User: The target is a carrier domain-containing protein from an unclassified Verrucomicrobiota organism, possibly just one domain of it.

Target sequence: MTNTAQRVRELAAEEFQVSANEVQPTSGPEDIKGWDSTAHMRLMARIEETFSVSLDIEEIVEMVTIQAIIDTIKAKIGKS

Starting antibody Fv: VH: QVQLQQPGAELVKPGASVKLSCKASGYTSTTYEMHWVKQRPGHGLEWIGEINTHNGKTNYNEKIQKKATLTADKSSSTAFMQLSSLTSEDSAVYYCARMIGIFIVNVWGAGTTVTVSS VL: DILLTQSPAILSVSPGERVSFSCRASQSIFVFFHWYQQRTNGSPRLLIKYFNLLDSGIPSRFSGSGSGTDFTLSINSVESEDIANYYCQQQVGSKATFGSGTKLEIK

This is the structural model for those sequences.
Amino acid sequence: MTNTAQRVRELAAEEFQVSANEVQPTSGPEDIKGWDSTAHMRLMARIEETFSVSLDIEEIVEMVTIQAIIDTIKAKIGKS
Amino acid sequence: QVQLQQPGAELVKPGASVKLSCKASGYTSTTYEMHWVKQRPGHGLEWIGEINTHNGKTNYNEKIQKKATLTADKSSSTAFMQLSSLTSEDSAVYYCARMIGIFIVNVWGAGTTVTVSS
Amino acid sequence: DILLTQSPAILSVSPGERVSFSCRASQSIFVFFHWYQQRTNGSPRLLIKYFNLLDSGIPSRFSGSGSGTDFTLSINSVESEDIANYYCQQQVGSKATFGSGTKLEIK
């Protein structure tokens, strides 16, 4: 488990109001009750702040699983 | 590519019920939600509700009188909407629509025209 | 719940003109806001997804902009095939809401 992955799971658990154990890499909005569009955008804002990255709309709408979120962050950190 | 098949027309009597079908074909990678939308002649689009076609969970528009009951048959990839206690105000085109992606309704059936006539 | 107010109800323009459709939300909406075209006797067709992304196969004369509560659909140079009703739509939470629509007429 990388520091990025653990931190994303913690942020997601907070925003979706679930335990970290309920947040799996394959989890998407249909798997987590609290993962609605409002929570999604709050999570995106927390990610930008926490990882010092800027997300565009195409990235935001493709972050459809926890793993997709982790992968996007890693790619943006690796480029900078 | 996802396609949604709906029967073209239903003629029903006031007070009766009708069950409308929406058969999905093709591949989807992200979501199982099926939405239903009503459009009366000369009017705009009114969201009725949605159903998750894998687990059967529903969410209805609480601002309109409940006329609809949504169900799904996972094995046939078919969603259903039963309309009950029909009146002339229920005469409309009823669309099913599917979400591909997140938080979007982007694939539409051709609609079923329901005519309630005495 | 969120109300979407579209204005004006009817837009009447000449071919080749730029036209803009307005949709105002009662609460702030960000990316989960979409625009649809519905031609007479047709089903709705997605034009702009996620407020400003052009859907596949949609002509580049269409564009979307806005944020928060104010959203705009634009057609850079109107063509006769653009005669239709245009609807905004949002999905905040699990609920979808449509605006009242704007009819585009070509004079």

How does this design sit?

Expert: Every structure here, and every gain, loss or tie, is a computational estimate rather than a measurement. Numbering runs sequentially along each chain.

In CDR-H3, heavy-chain Ile102 rests against the target's Pro29, His40, Val61 and Val64, while Phe103 covers the target's Pro29, Trp35, Asp36, Ser37 and His40. Heavy-chain Thr31 and Tyr32 hydrogen-bond to target Glu30. Light-chain Phe32 lies on target Ser37, His40 and Met41, and the backbones of light-chain Gln91 and Gly93 bond to that serine. Light-chain Val31 and Phe51 meet target Ile57, and light-chain Tyr50 meets target Val61.

User: What does leucine in place of heavy-chain Ile102 do?

Expert: Predicted binding is stronger, making this the current lead. Leucine touches the same target residues, although light-chain Val31 loses target Ile57. Branching farther from the backbone may fit this largely nonpolar patch better.

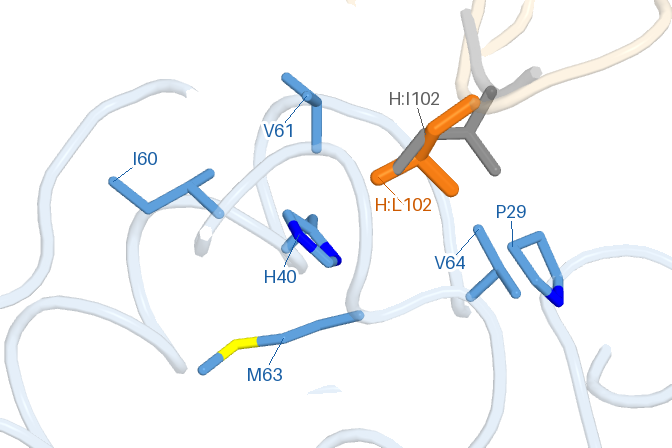
Leucine (orange) in place of heavy-chain Ile102 (gray), with target Pro29, His40, Val61 and Val64 in blue. These views use one predicted model apiece and draw its polar contacts as dashes; the text counts only contacts that most of the models share.

User: And arginine in place of light-chain Asn52, with asparagine in place of light-chain Ser94?

Expert: The pair is superior by the score, and both stay. Arg52 lies against target Ile57, which asparagine only grazed, while position 94 gives up a faint touch on target Asp36. Heavy-chain Glu33 now meets the like-charged target Glu30, whose backbone loses a bond from heavy-chain Asn52. Arginine's reach may help, but neither swap is tested alone.

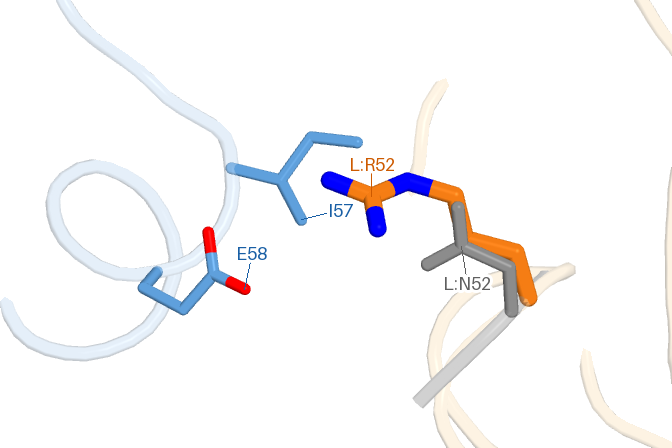
Arginine in place of light-chain Asn52, beside target Ile57 and Glu58.

User: What about isoleucine in place of both light-chain Phe32 and Gly93?

Expert: Predicted binding is much weaker, so the lead stands. The model cannot place this variant reliably. Losing the ring on target Ser37, His40 and Met41 could be responsible, as could crowding where glycine bonds to Ser37.

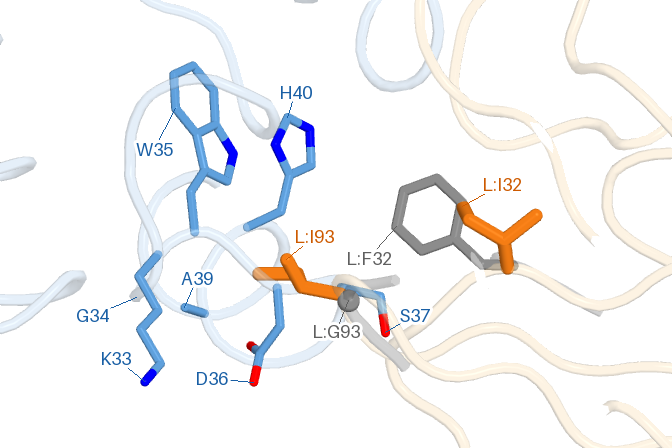
Isoleucine in place of light-chain Phe32 and Gly93, overlaid on the lead's pose near target Asp36, Ser37 and His40.

User: Suppose the only swap is serine in place of light-chain Phe32?

Expert: It is far inferior by the score and is dropped, again with no dependable pose. Small, polar serine presumably cannot cover target His40 and Met41 as phenylalanine does.

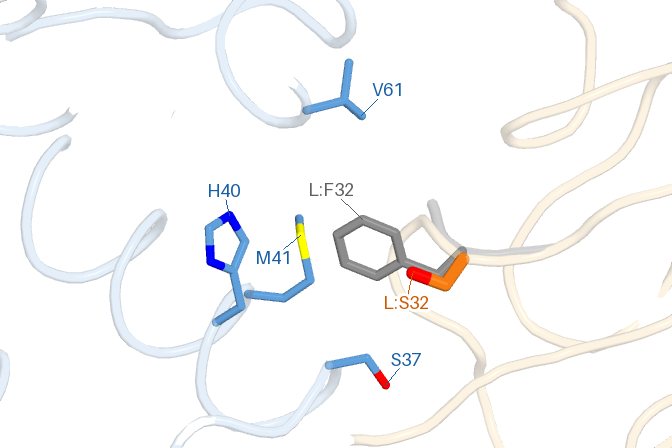
Serine in place of light-chain Phe32, overlaid on the lead's pose by target Ser37, His40 and Met41.

User: How about leucine in place of light-chain Val92 and tyrosine in place of light-chain Gly93?

Expert: Predicted binding is much weaker, and the pair is discarded. Valine only skims target Ser37 and Thr38, whereas glycine's backbone bonds to Ser37. A ring may not fit there, though the variant's placement is too uncertain to show it.

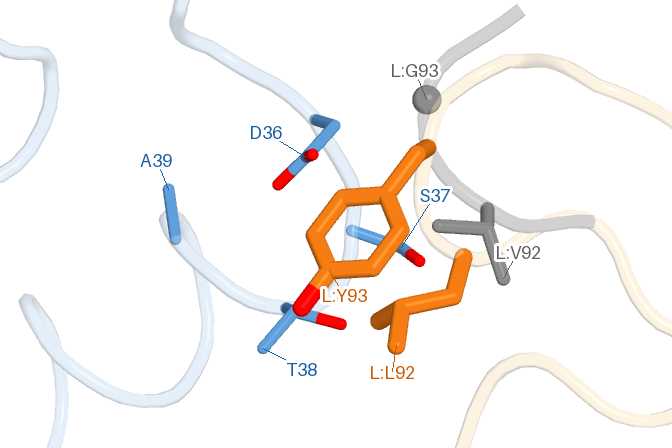
Leucine in place of light-chain Val92 and tyrosine in place of Gly93, overlaid on the lead's pose by target Asp36, Ser37 and Thr38.

User: What happens with tyrosine in place of light-chain Phe32?

Expert: By the score it is far inferior, so phenylalanine stays. No trustworthy pose emerges, although only a hydroxyl is added. The site by target His40 and Met41 seems to need a ring without extra length or polarity.

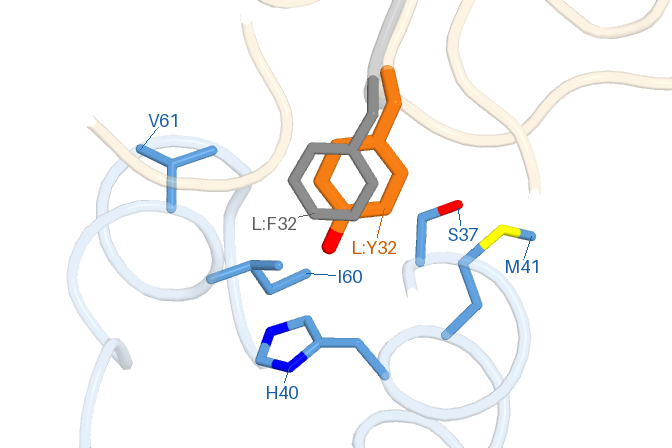
Tyrosine in place of light-chain Phe32, near target Ser37, His40 and Met41.

User: And tyrosine in place of heavy-chain Lys57, with leucine in place of light-chain Val92?

Expert: Predicted binding is stronger, and this becomes the current lead. Lys57 had no lasting contact, but Tyr57 lies against target Lys33, plausibly along its hydrocarbon stem. Leu92 skims target Ser37 and Thr38 as valine did. Heavy-chain Asn52 regains its bond, light-chain Gly93 bonds backbone to backbone with target Ser37, and light-chain Tyr50 reaches target Ile57, while light-chain Val31 leaves target Met41. Credit is shared, but leucine's tolerance here casts suspicion on the earlier Tyr93.

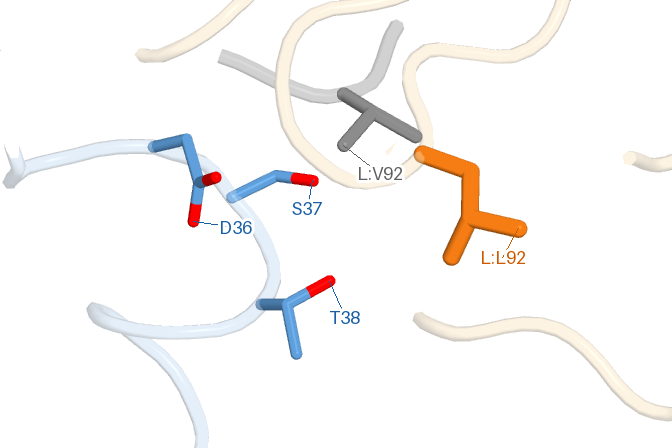
Leucine in place of light-chain Val92, near target Asp36, Ser37 and Thr38.

User: What of tyrosine in place of heavy-chain Met99 and alanine in place of light-chain Gln91?

Expert: This round is far inferior by the score, and neither is kept. Position 99 still just brushes target Glu30, and position 91 retains its backbone bond to target Ser37. However, heavy-chain Phe103 loses target Pro29 and Trp35, and heavy-chain Asn52 loses its bond. Either swap may disturb the loops indirectly.

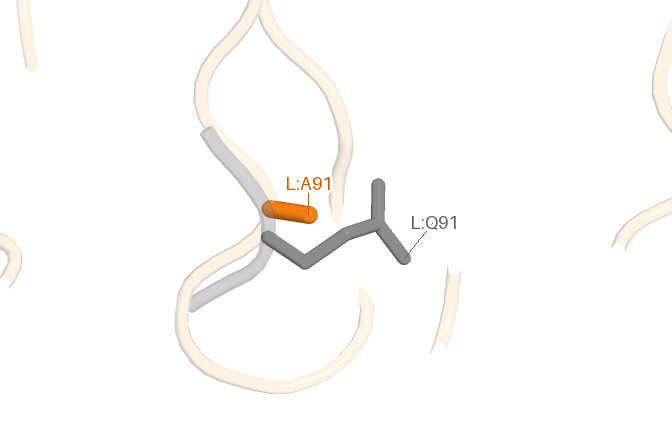
Alanine in place of light-chain Gln91, with no target residue near enough to draw.

User: How do aspartate in place of heavy-chain Tyr57 and glycine in place of heavy-chain Phe103 fare?

Expert: Predicted binding is weaker, so the lead holds. Aspartate hardly reaches target Lys33, and glycine abandons the surface around target Trp35. Heavy-chain Leu102 loses target Pro29, and heavy-chain Glu33 and Asn52 lose bonds to target Glu30. Light-chain Leu92 settles on target Thr38, apparently too little to offset removing both rings.

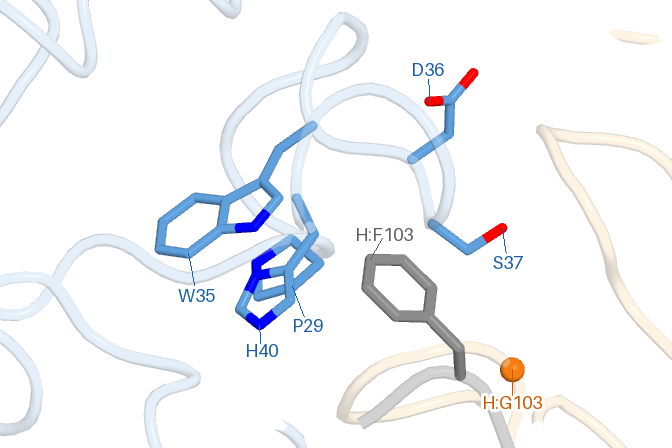
Glycine in place of heavy-chain Phe103, by target Pro29, Trp35, Asp36, Ser37 and His40.

User: And arginine in place of heavy-chain Leu102?

Expert: It is far inferior by the score and is set aside. Its pose is unreliable, but a long, charged side chain probably suits target Pro29, Val61 and Val64 poorly, given that isoleucine and leucine both nestle there.

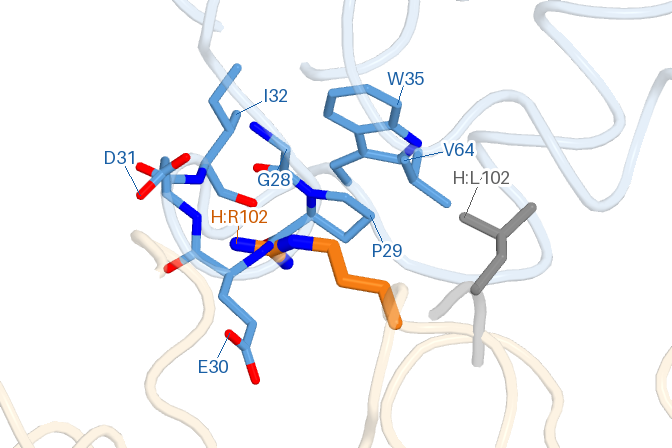
Arginine in place of heavy-chain Leu102, overlaid on the lead's pose near target Pro29, Trp35 and Val64.

User: What does asparagine in place of heavy-chain Phe103 give?

Expert: Much weaker predicted binding, with no convincing placement, so Phe103 remains. Like glycine, asparagine lacks the broad nonpolar face that seems to suit target Pro29, Trp35 and His40.

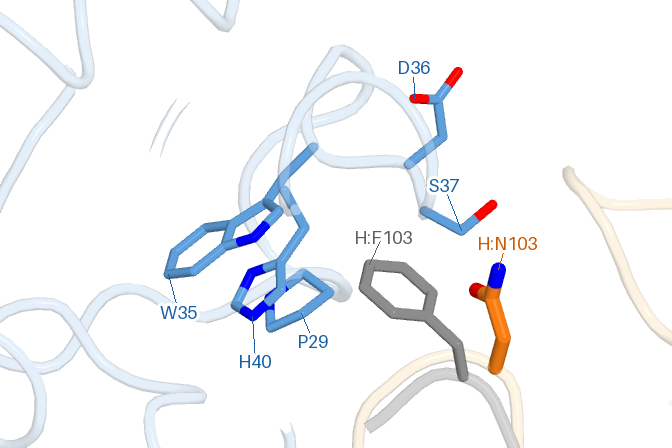
Asparagine in place of heavy-chain Phe103, near target Pro29, Trp35 and His40.

User: What about serine in place of heavy-chain Arg98 and alanine in place of light-chain Leu53?

Expert: Predicted binding is about the same, and the lead is retained. Position 98 has no regular target contact either way, and alanine sheds only glancing contact with target Glu58 and Val61. Heavy-chain Glu33's bond to target Glu30 and light-chain Tyr50's contact with target Ile57 also go, at little apparent cost.

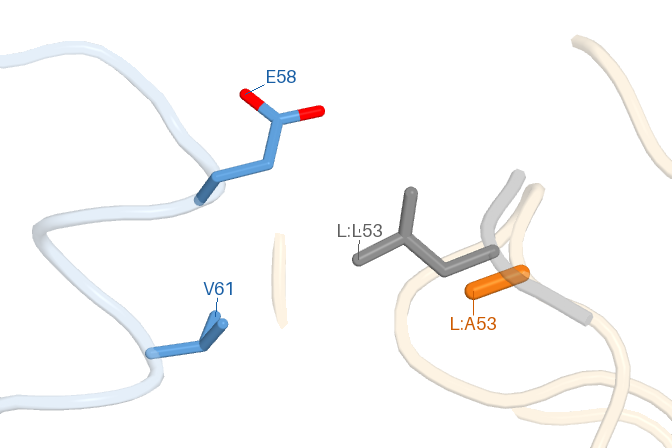
Alanine in place of light-chain Leu53, near target Glu58 and Val61.

User: And asparagine in place of heavy-chain Tyr32, with leucine in place of heavy-chain Arg98?

Expert: The score is roughly level, so neither is adopted. Position 32 only grazes target Glu30 before and after, and position 98 stays clear of the target. Both look peripheral, though heavy-chain Leu102 does slip off target Pro29.

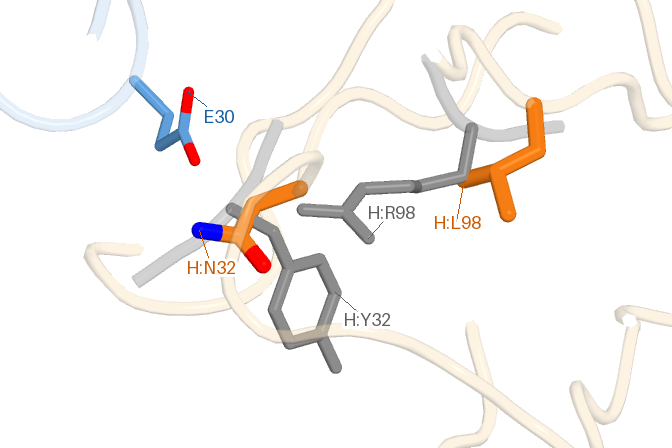
Asparagine in place of heavy-chain Tyr32 and leucine in place of Arg98, with target Glu30.

User: How about lysine in place of heavy-chain Thr31 and isoleucine in place of light-chain Phe51?

Expert: This variant is superior by the score and takes over as the current lead. Threonine rested on target Glu30, whereas lysine forms a salt bridge with target Asp31. Ile51 has less contact with target Ile57 than phenylalanine had, light-chain Tyr50 leaves that residue, and heavy-chain Glu33 loses its bond to target Glu30. Charge pairing is the likely benefit, though it is not isolated.

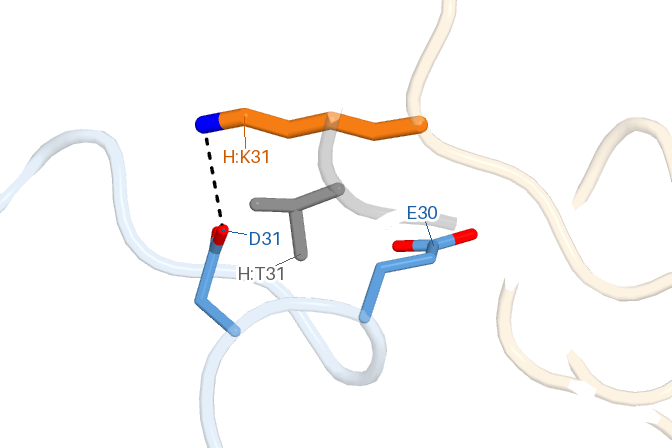
Lysine in place of heavy-chain Thr31, beside target Glu30 and Asp31.

User: What does serine in place of light-chain Gln91 do?

Expert: Predicted binding is much weaker, so glutamine stays. The position's backbone bond to target Ser37 survives, but heavy-chain Lys31's salt bridge, heavy-chain Leu102's contact with target Pro29 and light-chain Gly93's bond to the Ser37 backbone disappear. Alongside the alanine round, this suggests that glutamine's side chain braces the binding loops.

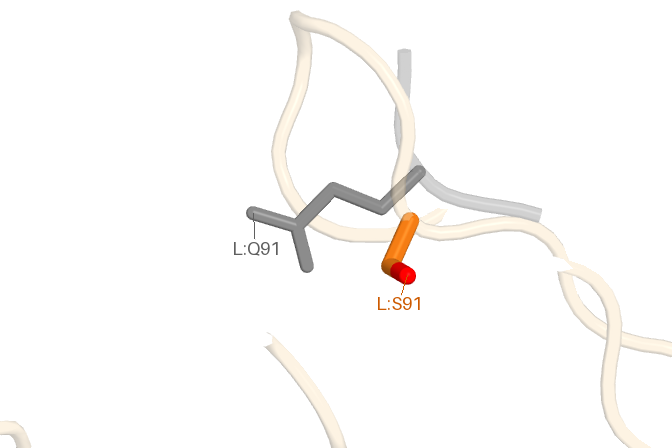
Serine in place of light-chain Gln91, with no target residue close enough to show.

User: And leucine in place of heavy-chain Ile104, with serine in place of light-chain Phe30?

Expert: Predicted binding is essentially unchanged, and the lead stands. Neither residue at 104 engages the target. Phe30 covers target Thr38 and Met41, while serine only brushes Met41, so the contacts do not explain the tie.

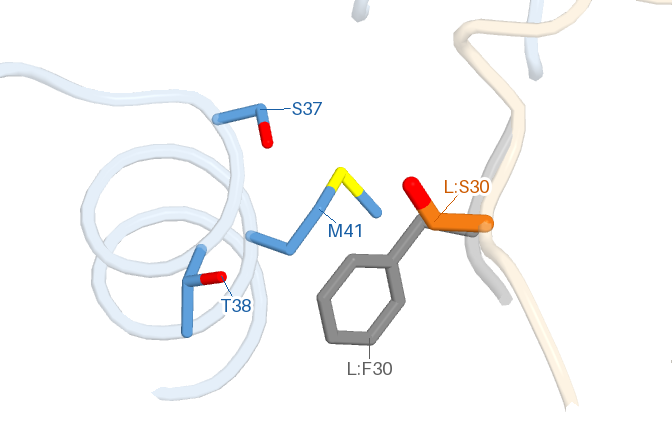
Serine in place of light-chain Phe30, near target Ser37, Thr38 and Met41.

User: What about arginine in place of heavy-chain Tyr32 and asparagine in place of light-chain Gly93?

Expert: The pair is far inferior by the score and is dropped. Position 32 makes no sustained contact either way. Asn93 still bonds to target Ser37 and Thr38 but lacks glycine's backbone-to-backbone link with Ser37, and heavy-chain Leu102 loses target Val61. A side chain at 93 may hinder close approach, though arginine could contribute.

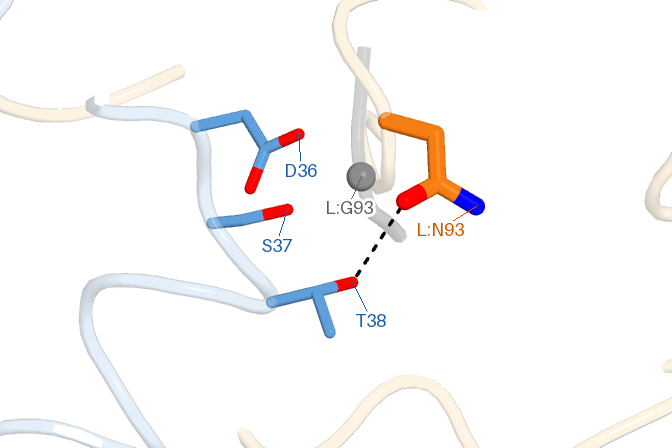
Asparagine in place of light-chain Gly93, beside target Asp36, Ser37 and Thr38.

User: And histidine in place of heavy-chain Tyr32?

Expert: It is about even by the score, so tyrosine stays. His32's backbone bonds to target Glu30, where tyrosine had no stable contact, but an extra hydrogen bond may gain little when water can supply one instead.

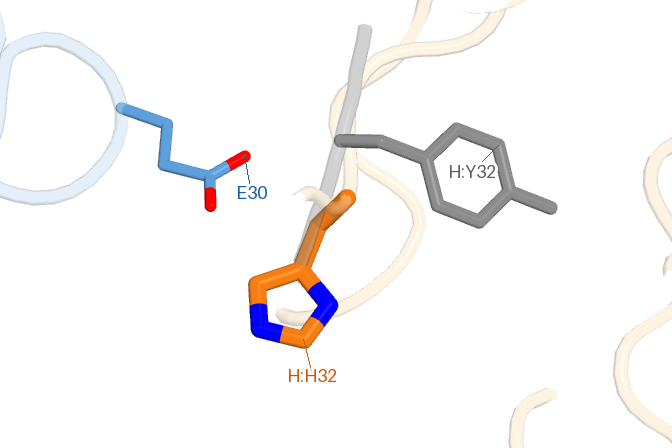
Histidine in place of heavy-chain Tyr32, near target Glu30.

User: Which design is best overall?

Expert: The one carrying heavy-chain Lys31, Tyr57 and Leu102 with light-chain Ile51, Arg52, Leu92 and Asn94. Its predicted binding is much stronger than the start's, and its interface is confidently modelled.

Final sequence: VH: QVQLQQPGAELVKPGASVKLSCKASGYTSTKYEMHWVKQRPGHGLEWIGEINTHNGYTNYNEKIQKKATLTADKSSSTAFMQLSSLTSEDSAVYYCARMIGLFIVNVWGAGTTVTVSS VL: DILLTQSPAILSVSPGERVSFSCRASQSIFVFFHWYQQRTNGSPRLLIKYIRLLDSGIPSRFSGSGSGTDFTLSINSVESEDIANYYCQQQLGNKATFGSGTKLEIK

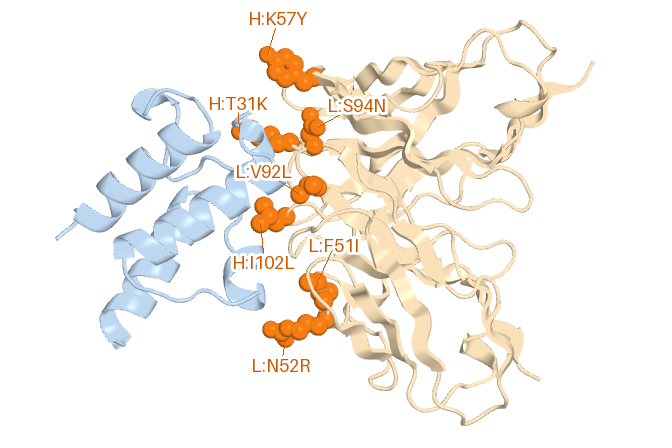
The final complex, with the target pale blue, the binder pale orange and side chains differing from the start as orange spheres.

User: What does this target want from a binder?

Expert: The predictions favor a nonpolar center: leucine at heavy-chain 102 against target Pro29, Val61 and Val64, phenylalanine at heavy-chain 103 by target Trp35, and phenylalanine at light-chain 32 on target His40 and Met41. They also favor glutamine at light-chain 91 and glycine at 93, whose backbones hold target Ser37, although glycine is only ever replaced in paired swaps.

Around that center, also on evidence from pairs, they favor heavy-chain Lys31 and light-chain Arg52, which end up in salt bridges with target Asp31 and Glu58, and heavy-chain Tyr57 against target Lys33. The swaps to avoid put charge or polarity in the center, even one hydroxyl at light-chain 32, shorten light-chain 91, or add bulk at light-chain 93.